Designing a minibinder against a Burkholderia FlhC family regulator

The target was a transcriptional regulator of the FlhC family from Burkholderia, and the sequence used may represent a single domain of it. The site lay mostly on helices, with short strands and loops alongside, and mixed hydrophobic side chains with charged ones.

Target sequence: MNSDSNSDGLVHGAQDILDAVAMIRLGARPQMLEIELAMPRDRLLRLYREVKGVSPPKGLLPFSSDWYLTWIANIHASLFYTIYSFLRFKAKCSRVDALVKAYSLYSERCYVAGCCTSLDMTRAWLLIRFVENGDLSCTKCIECGAKFIAYRHDTRRKRVCVSCRPPARAGKRTSGSRKR

Starting binder, 71 residues: QGERLSGFSREDFEEAKKEAKKMAKKAKKNSGEDDEEFQEFLAYFYLINKILSGDDDDDDELWELIEELLE

Predicted complex (target, then binder):
Amino acid sequence: MNSDSNSDGLVHGAQDILDAVAMIRLGARPQMLEIELAMPRDRLLRLYREVKGVSPPKGLLPFSSDWYLTWIANIHASLFYTIYSFLRFKAKCSRVDALVKAYSLYSERCYVAGCCTSLDMTRAWLLIRFVENGDLSCTKCIECGAKFIAYRHDTRRKRVCVSCRPPARAGKRTSGSRKR
Amino acid sequence: QGERLSGFSREDFEEAKKEAKKMAKKAKKNSGEDDEEFQEFLAYFYLINKILSGDDDDDDELWELIEELLE
């Protein structure tokens, strides 16, 4: 194997292609790929068509940070992010590698359990960005110790996760207590 | 024996699974949710949190254990 700078460029380029394929297979849209990978847009679109067999969907990525604080979404988001943050910051995986691995484990767990993936790849990616931008944070529940997603600037003195203290009627599938 | 991860033995893993199931049952009771599939998901949520609460830097072996768990 060549170890020259040109060989380093080829190995890096091959890794970008493998990362792109993994992200596309998990449902990443081209806008995410353009932000996360150093590849020309034309090449990303060709790769998308090769992997999916269709043109990518068009449109905005319209998610708000409030969605992650609803009962089911918070539990799913908190699980994904706990895995992601471990891989990213303790295992020192790259950002893309941690995203792909964490989402793969999260989605596989949902599939095995027969549980719907409330968190799609777009929402998982946006969650990372909301935490990085300081809109959301991952914190420990004072009652159970589980890490969960919360507003970073929440002025409440106690941090209790939605599993320990569900929103009123969350588990009974009523709309009366939900805030959007 | 590749099961020992940064002072985290197989016995520690099995104890963490028992603790996670207890916490998931408590969360189910608090929410009123009776969906068995969601109950199992909650148990894995607590298990992953318990496993990943450690302070060790030997992360690759713990990652492999997490992959096995989520199968």

Every structure and binding effect described here was computed, and none was measured. Each round mutated the best design so far, called the parent, and was judged against it. The model could not place the starting binder on the target with confidence.

Round 1. A27→E, in the binder's first helix, ranked lower than the starting design. Neither the alanine version nor the glutamate version had a reliable binding mode, so there were no contacts to explain the difference. The starting design remained the parent.

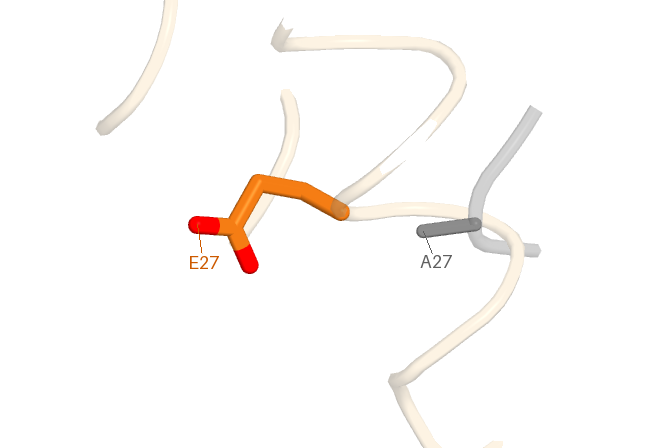
A27→E, with the old binder laid onto the new pose, the old side chain in gray and the new one in orange; target residues are blue in these close-ups, but none is near enough to appear here. Dashes in these pictures mark polar contacts in a single prediction; a bond that most other predictions lack is treated as absent in the text.

Round 2. N30→K, further along the same helix, was predicted to strengthen binding. Where the parent's placement had been uncertain, K30 now hydrogen-bonded to the backbone of target C164 and lay against P166. Lysine's long chain can rest on a proline ring while its amine reaches a carbonyl, which may have helped anchor the binder at this loop. The mutation was kept.

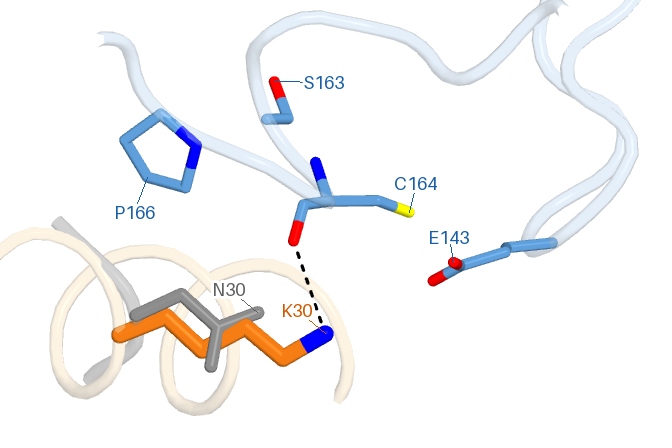
N30→K with target E143, S163, C164 and P166.

Round 3. With D59→I in the third helix, predicted affinity increased greatly. The aspartate had touched only target A91, whereas isoleucine packed against F86, K90 and A91, and binder W63 gained contact with target I83. A branched hydrocarbon probably suited the phenyl ring, the alanine and the aliphatic stem of the lysine better than a carboxylate, which is costly to shield from water. This design became the parent.

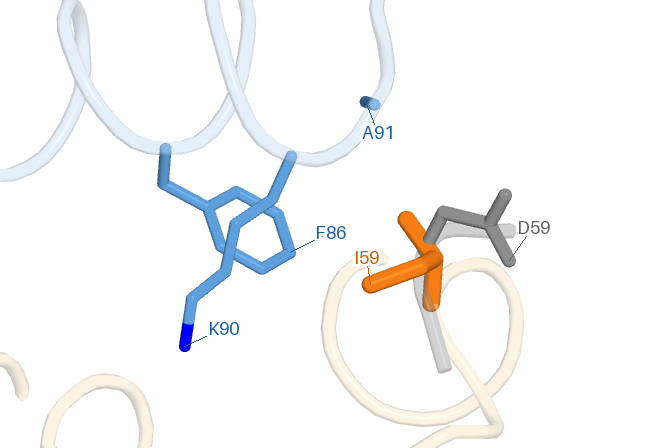
D59→I with target F86, K90 and A91.

Round 4. F45→Q, in the second helix, made the design much less likely to bind, by the model. The phenylalanine had covered target S78, L79 and A146, bridging a helix and a strand, and glutamine retained only L79. A flexible polar side chain seemed a poor substitute for a broad ring on this largely nonpolar patch. F45 was retained.

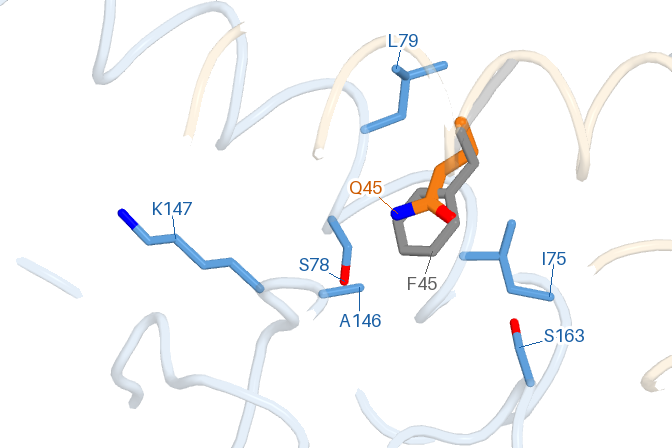
F45→Q with target I75, S78, L79, A146, K147 and S163.

Round 5. L52→F, also in the second helix, ranked far lower. Leucine had rested on target T82 and F86. Phenylalanine reached both of these and I83 as well, but binder W63 lost its own contact with I83. The larger, stiffer ring may have crowded its neighbor, so that touching more of the target did not mean fitting it better. The mutation was discarded.

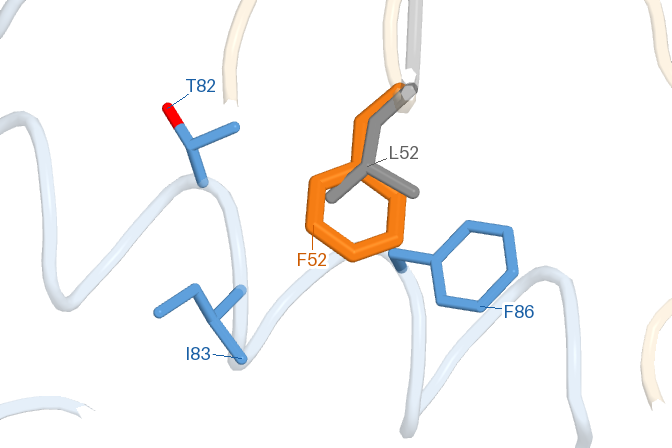
L52→F with target T82, I83 and F86.

Round 6. E33→D, in the loop after the first helix, and F45→Y were together expected to help. E33 had only grazed target W71, while the shorter D33 packed against it, hydrogen-bonded to it and formed a salt bridge with R173. Binder D35 also began to pair with R173. Y45 preserved the ring's contacts with target S78, L79 and A146, and added I75 and a hydrogen bond to the K147 backbone. Either the acidic loop or the new hydroxyl could have accounted for the gain, and both mutations were carried forward.

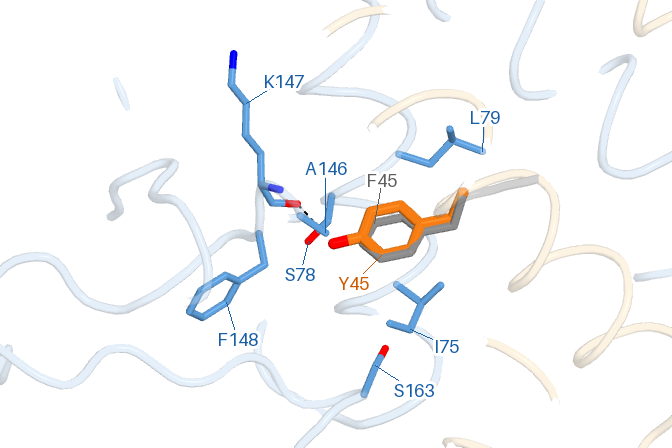
F45→Y with target I75, S78, L79, A146, K147, F148 and S163.

Round 7. The combination of Q1→M at the N-terminus, I48→V in the second helix and L69→Y in the third ranked higher. Position 1 had no lasting contact with the target in either form, and the smaller V48 sat on target L79 just as isoleucine had. L69 had scarcely reached target R109, whereas Y69 packed against it and hydrogen-bonded to it through its own backbone. Binder W63 also picked up target K101. An aromatic ring is a good partner for arginine, but the three mutations were not tested separately, so none could be given the credit. All three passed into the new parent.

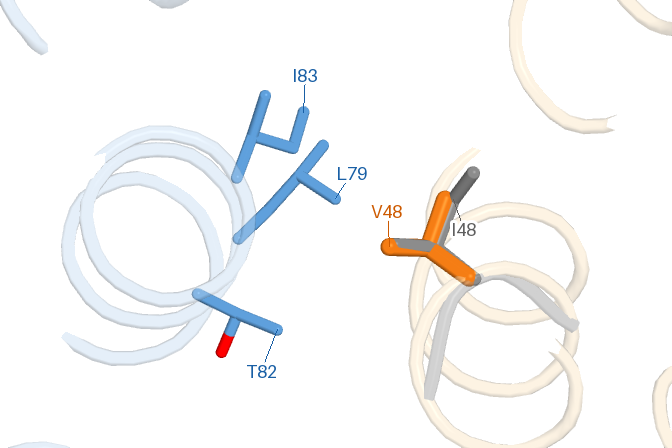
I48→V with target L79, T82 and I83.

Round 8. F41→L, in the second helix, left predicted affinity about the same. Phenylalanine had nestled among target I75, H76, L79, Y106, C110 and C115. Leucine gave up I75 and Y106, held the rest and added R109, while binder E37 gained C115. This pocket appeared to accept an aliphatic side chain about as readily as an aromatic one. The parent kept F41.

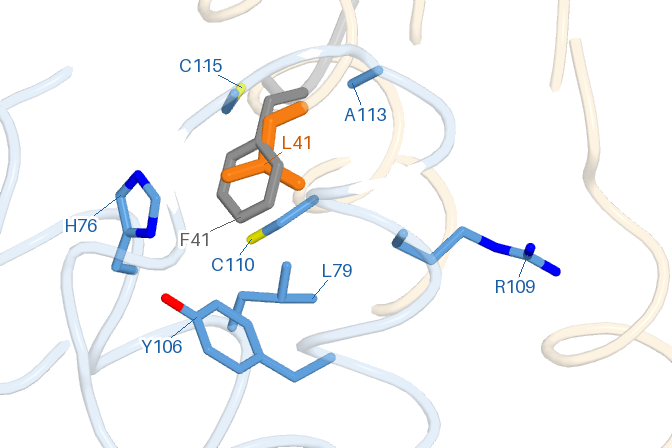
F41→L with target H76, L79, Y106, R109, C110, A113 and C115.

Round 9. K26→E, a charge reversal in the first helix, ranked about level with the parent. Neither side chain engaged the target consistently, which probably explained the indifference to charge. Elsewhere, binder D33 gained contact with target G171 and binder Y69 stopped packing against R109. The mutation was not adopted.

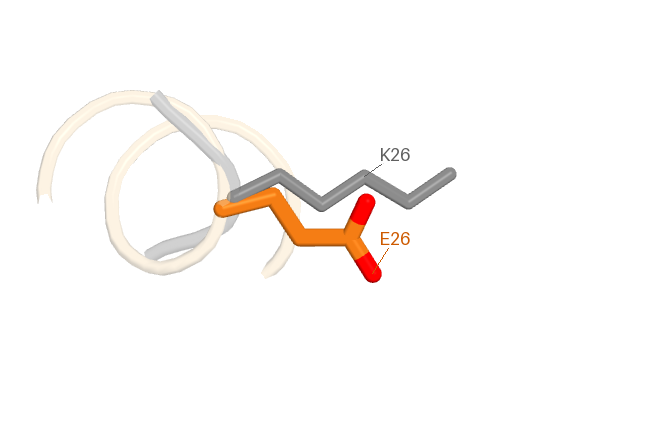
K26→E, with no target residue close enough to be drawn.

Round 10. E37→G, early in the second helix, was expected neither to help nor to hurt. Glutamate had lain against target A113 and G114, and glycine only brushed these and C115. Binder E40 gained A113, while binder Y46 lost A146. The glutamate side chain seemed to contribute little that could not be made up nearby, but with no gain the parent was unchanged.

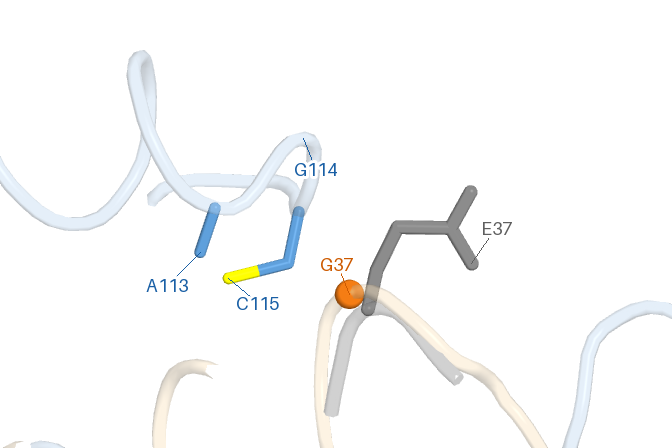
E37→G with target A113, G114 and C115.

Round 11. Y44→F, in the second helix, was predicted to weaken binding. Both rings packed against target L79 and R109, so the differences lay elsewhere. Binder Y45 lost target I75, W63 lost K101 and Y69 lost its packing on R109, although the backbone of E40 gained a hydrogen bond to R109. The hydroxyl may have helped to hold the surrounding side chains in place, but the contacts at position 44 did not themselves explain the result. Y44 stayed.

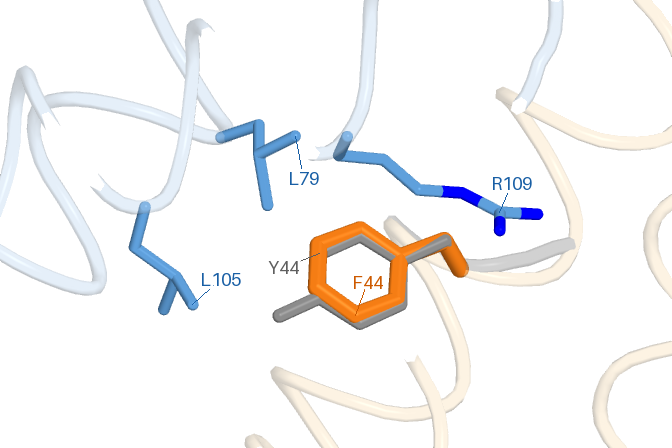
Y44→F with target L79, L105 and R109.

Round 12. When S31→A in the first helix was paired with I59→H in the third, predicted affinity decreased. A31 still touched target W71 and P166, but the serine's backbone hydrogen bond with G171 was gone, as were the salt bridges from binder D33 and D35 to R173. H59 kept isoleucine's partners, F86, K90 and A91, and added a hydrogen bond to the K90 backbone. A looser grip on the target's loop and a more polar residue beside F86 were both plausible causes, and this round could not separate them. Neither mutation was kept.

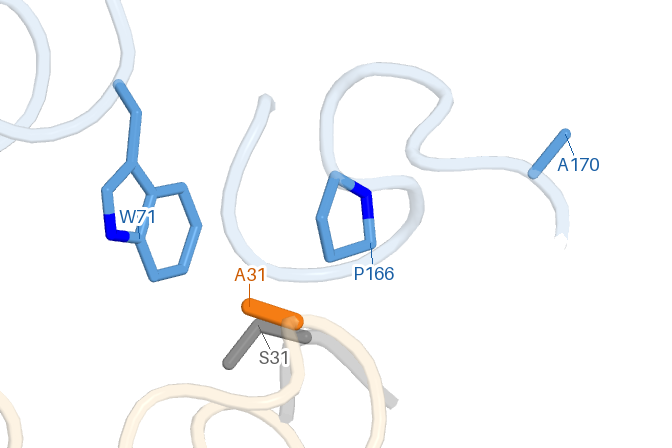
S31→A with target W71, P166 and A170.

Round 13. L70→I, near the end of the third helix, made no real difference to the ranking. Leucine had packed against target L105, E108 and R109, while isoleucine contacted V112 instead. This end of the helix seemed able to settle on either patch at little cost. The parent retained L70.

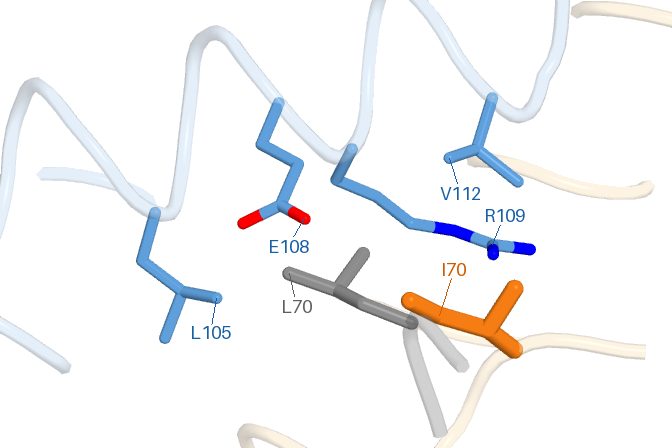
L70→I with target L105, E108, R109 and V112.

Round 14. E40→R and Y44→F in the second helix, along with E67→K in the third, made the design less likely to bind, by the model. E40 had formed a salt bridge with target R109. Arginine gave that up, instead hydrogen-bonding to R109 through its own backbone, packing against A113 and bonding to the A113 backbone. F44 added target L105 to L79 and R109, and K67 lost the glutamate's faint contact with L105. Binder E37 gained target C115, and I59 lost K90. Placing a positive charge beside R109 may have been unfavorable, but Y44→F had already ranked lower alone, so the charge reversals could not be blamed with confidence. All three were dropped.

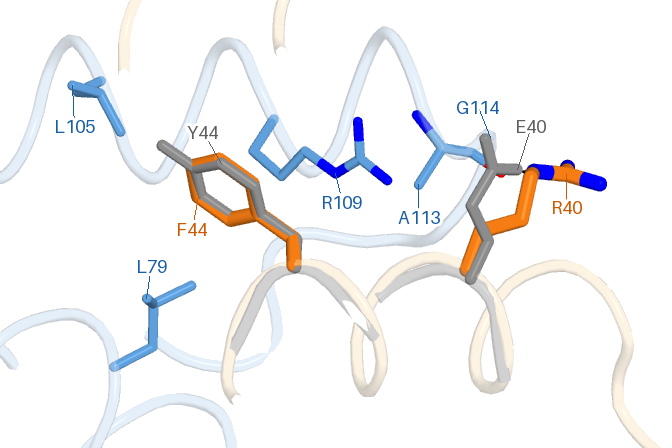
Y44→F and E40→R with target L79, L105, R109, A113 and G114.

Round 15. N49→H, in the second helix, was expected to hurt badly. Asparagine had packed against target A146 and hydrogen-bonded to the K147 backbone. Histidine did both, and also packed against K147 and T82 and hydrogen-bonded to T82. These contacts did not account for the drop, though the bulkier ring may have fitted poorly between the target's helix and strand. N49 was retained.

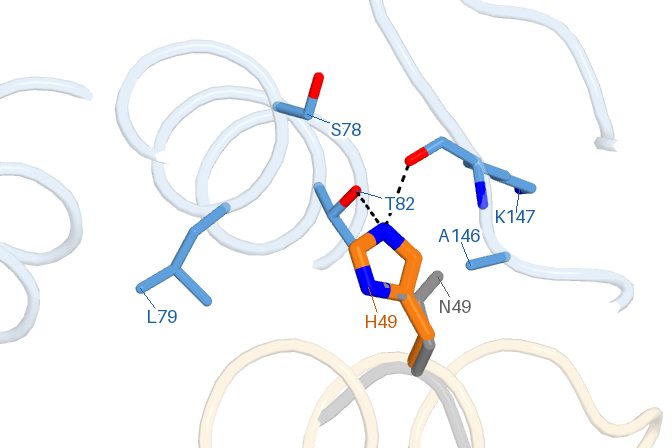
N49→H with target S78, L79, T82, A146 and K147.

The best design overall was the one from round 7, carrying Q1→M, N30→K, E33→D, F45→Y, I48→V, D59→I and L69→Y. It ranked far above the starting binder, and its predicted interface was confident.

Final sequence: MGERLSGFSREDFEEAKKEAKKMAKKAKKKSGDDDEEFQEFLAYYYLVNKILSGDDDDIDELWELIEEYLE

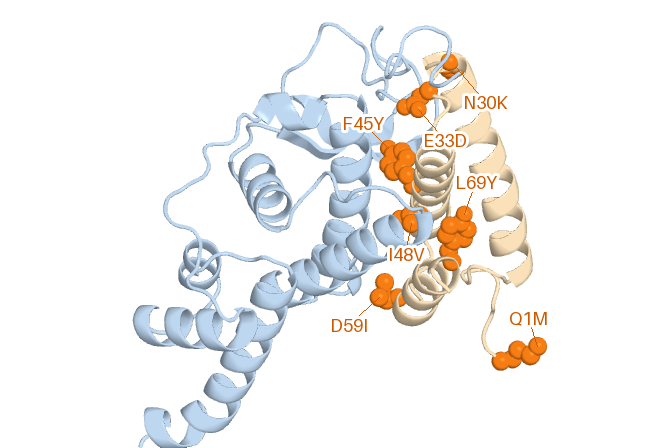
The whole final complex, with the target in pale blue, the binder in pale orange and the side chains that differ from the start as orange spheres.

The predictions favored a binder whose second helix laid a nonpolar face over target I75 and L79. They called for a ring at binder position 45, where tyrosine also reached the K147 backbone, and for tyrosine over phenylalanine at 44. Position 41 accepted phenylalanine or leucine, while the compact N49 and L52 were strongly preferred to the larger rings tried. On the third helix, the model favored a hydrophobic residue such as isoleucine at 59, facing target F86 and A91, with binder W63 packed against the target nearby.

Around this core, the favored design was more polar. Binder K30 and S31 met the target loop running from C164 to G171, D33 and D35 paired with target R173, and E40 paired with R109 alongside binder Y69. Of these, only K30 was tested alone. Binder positions 26, 37 and 70 tolerated the substitutions tried. The changes to avoid, by the predictions, were glutamine at 45, aspartate at 59, loss of the hydroxyl at 44, and extra bulk at 49 or 52, even where it added contacts.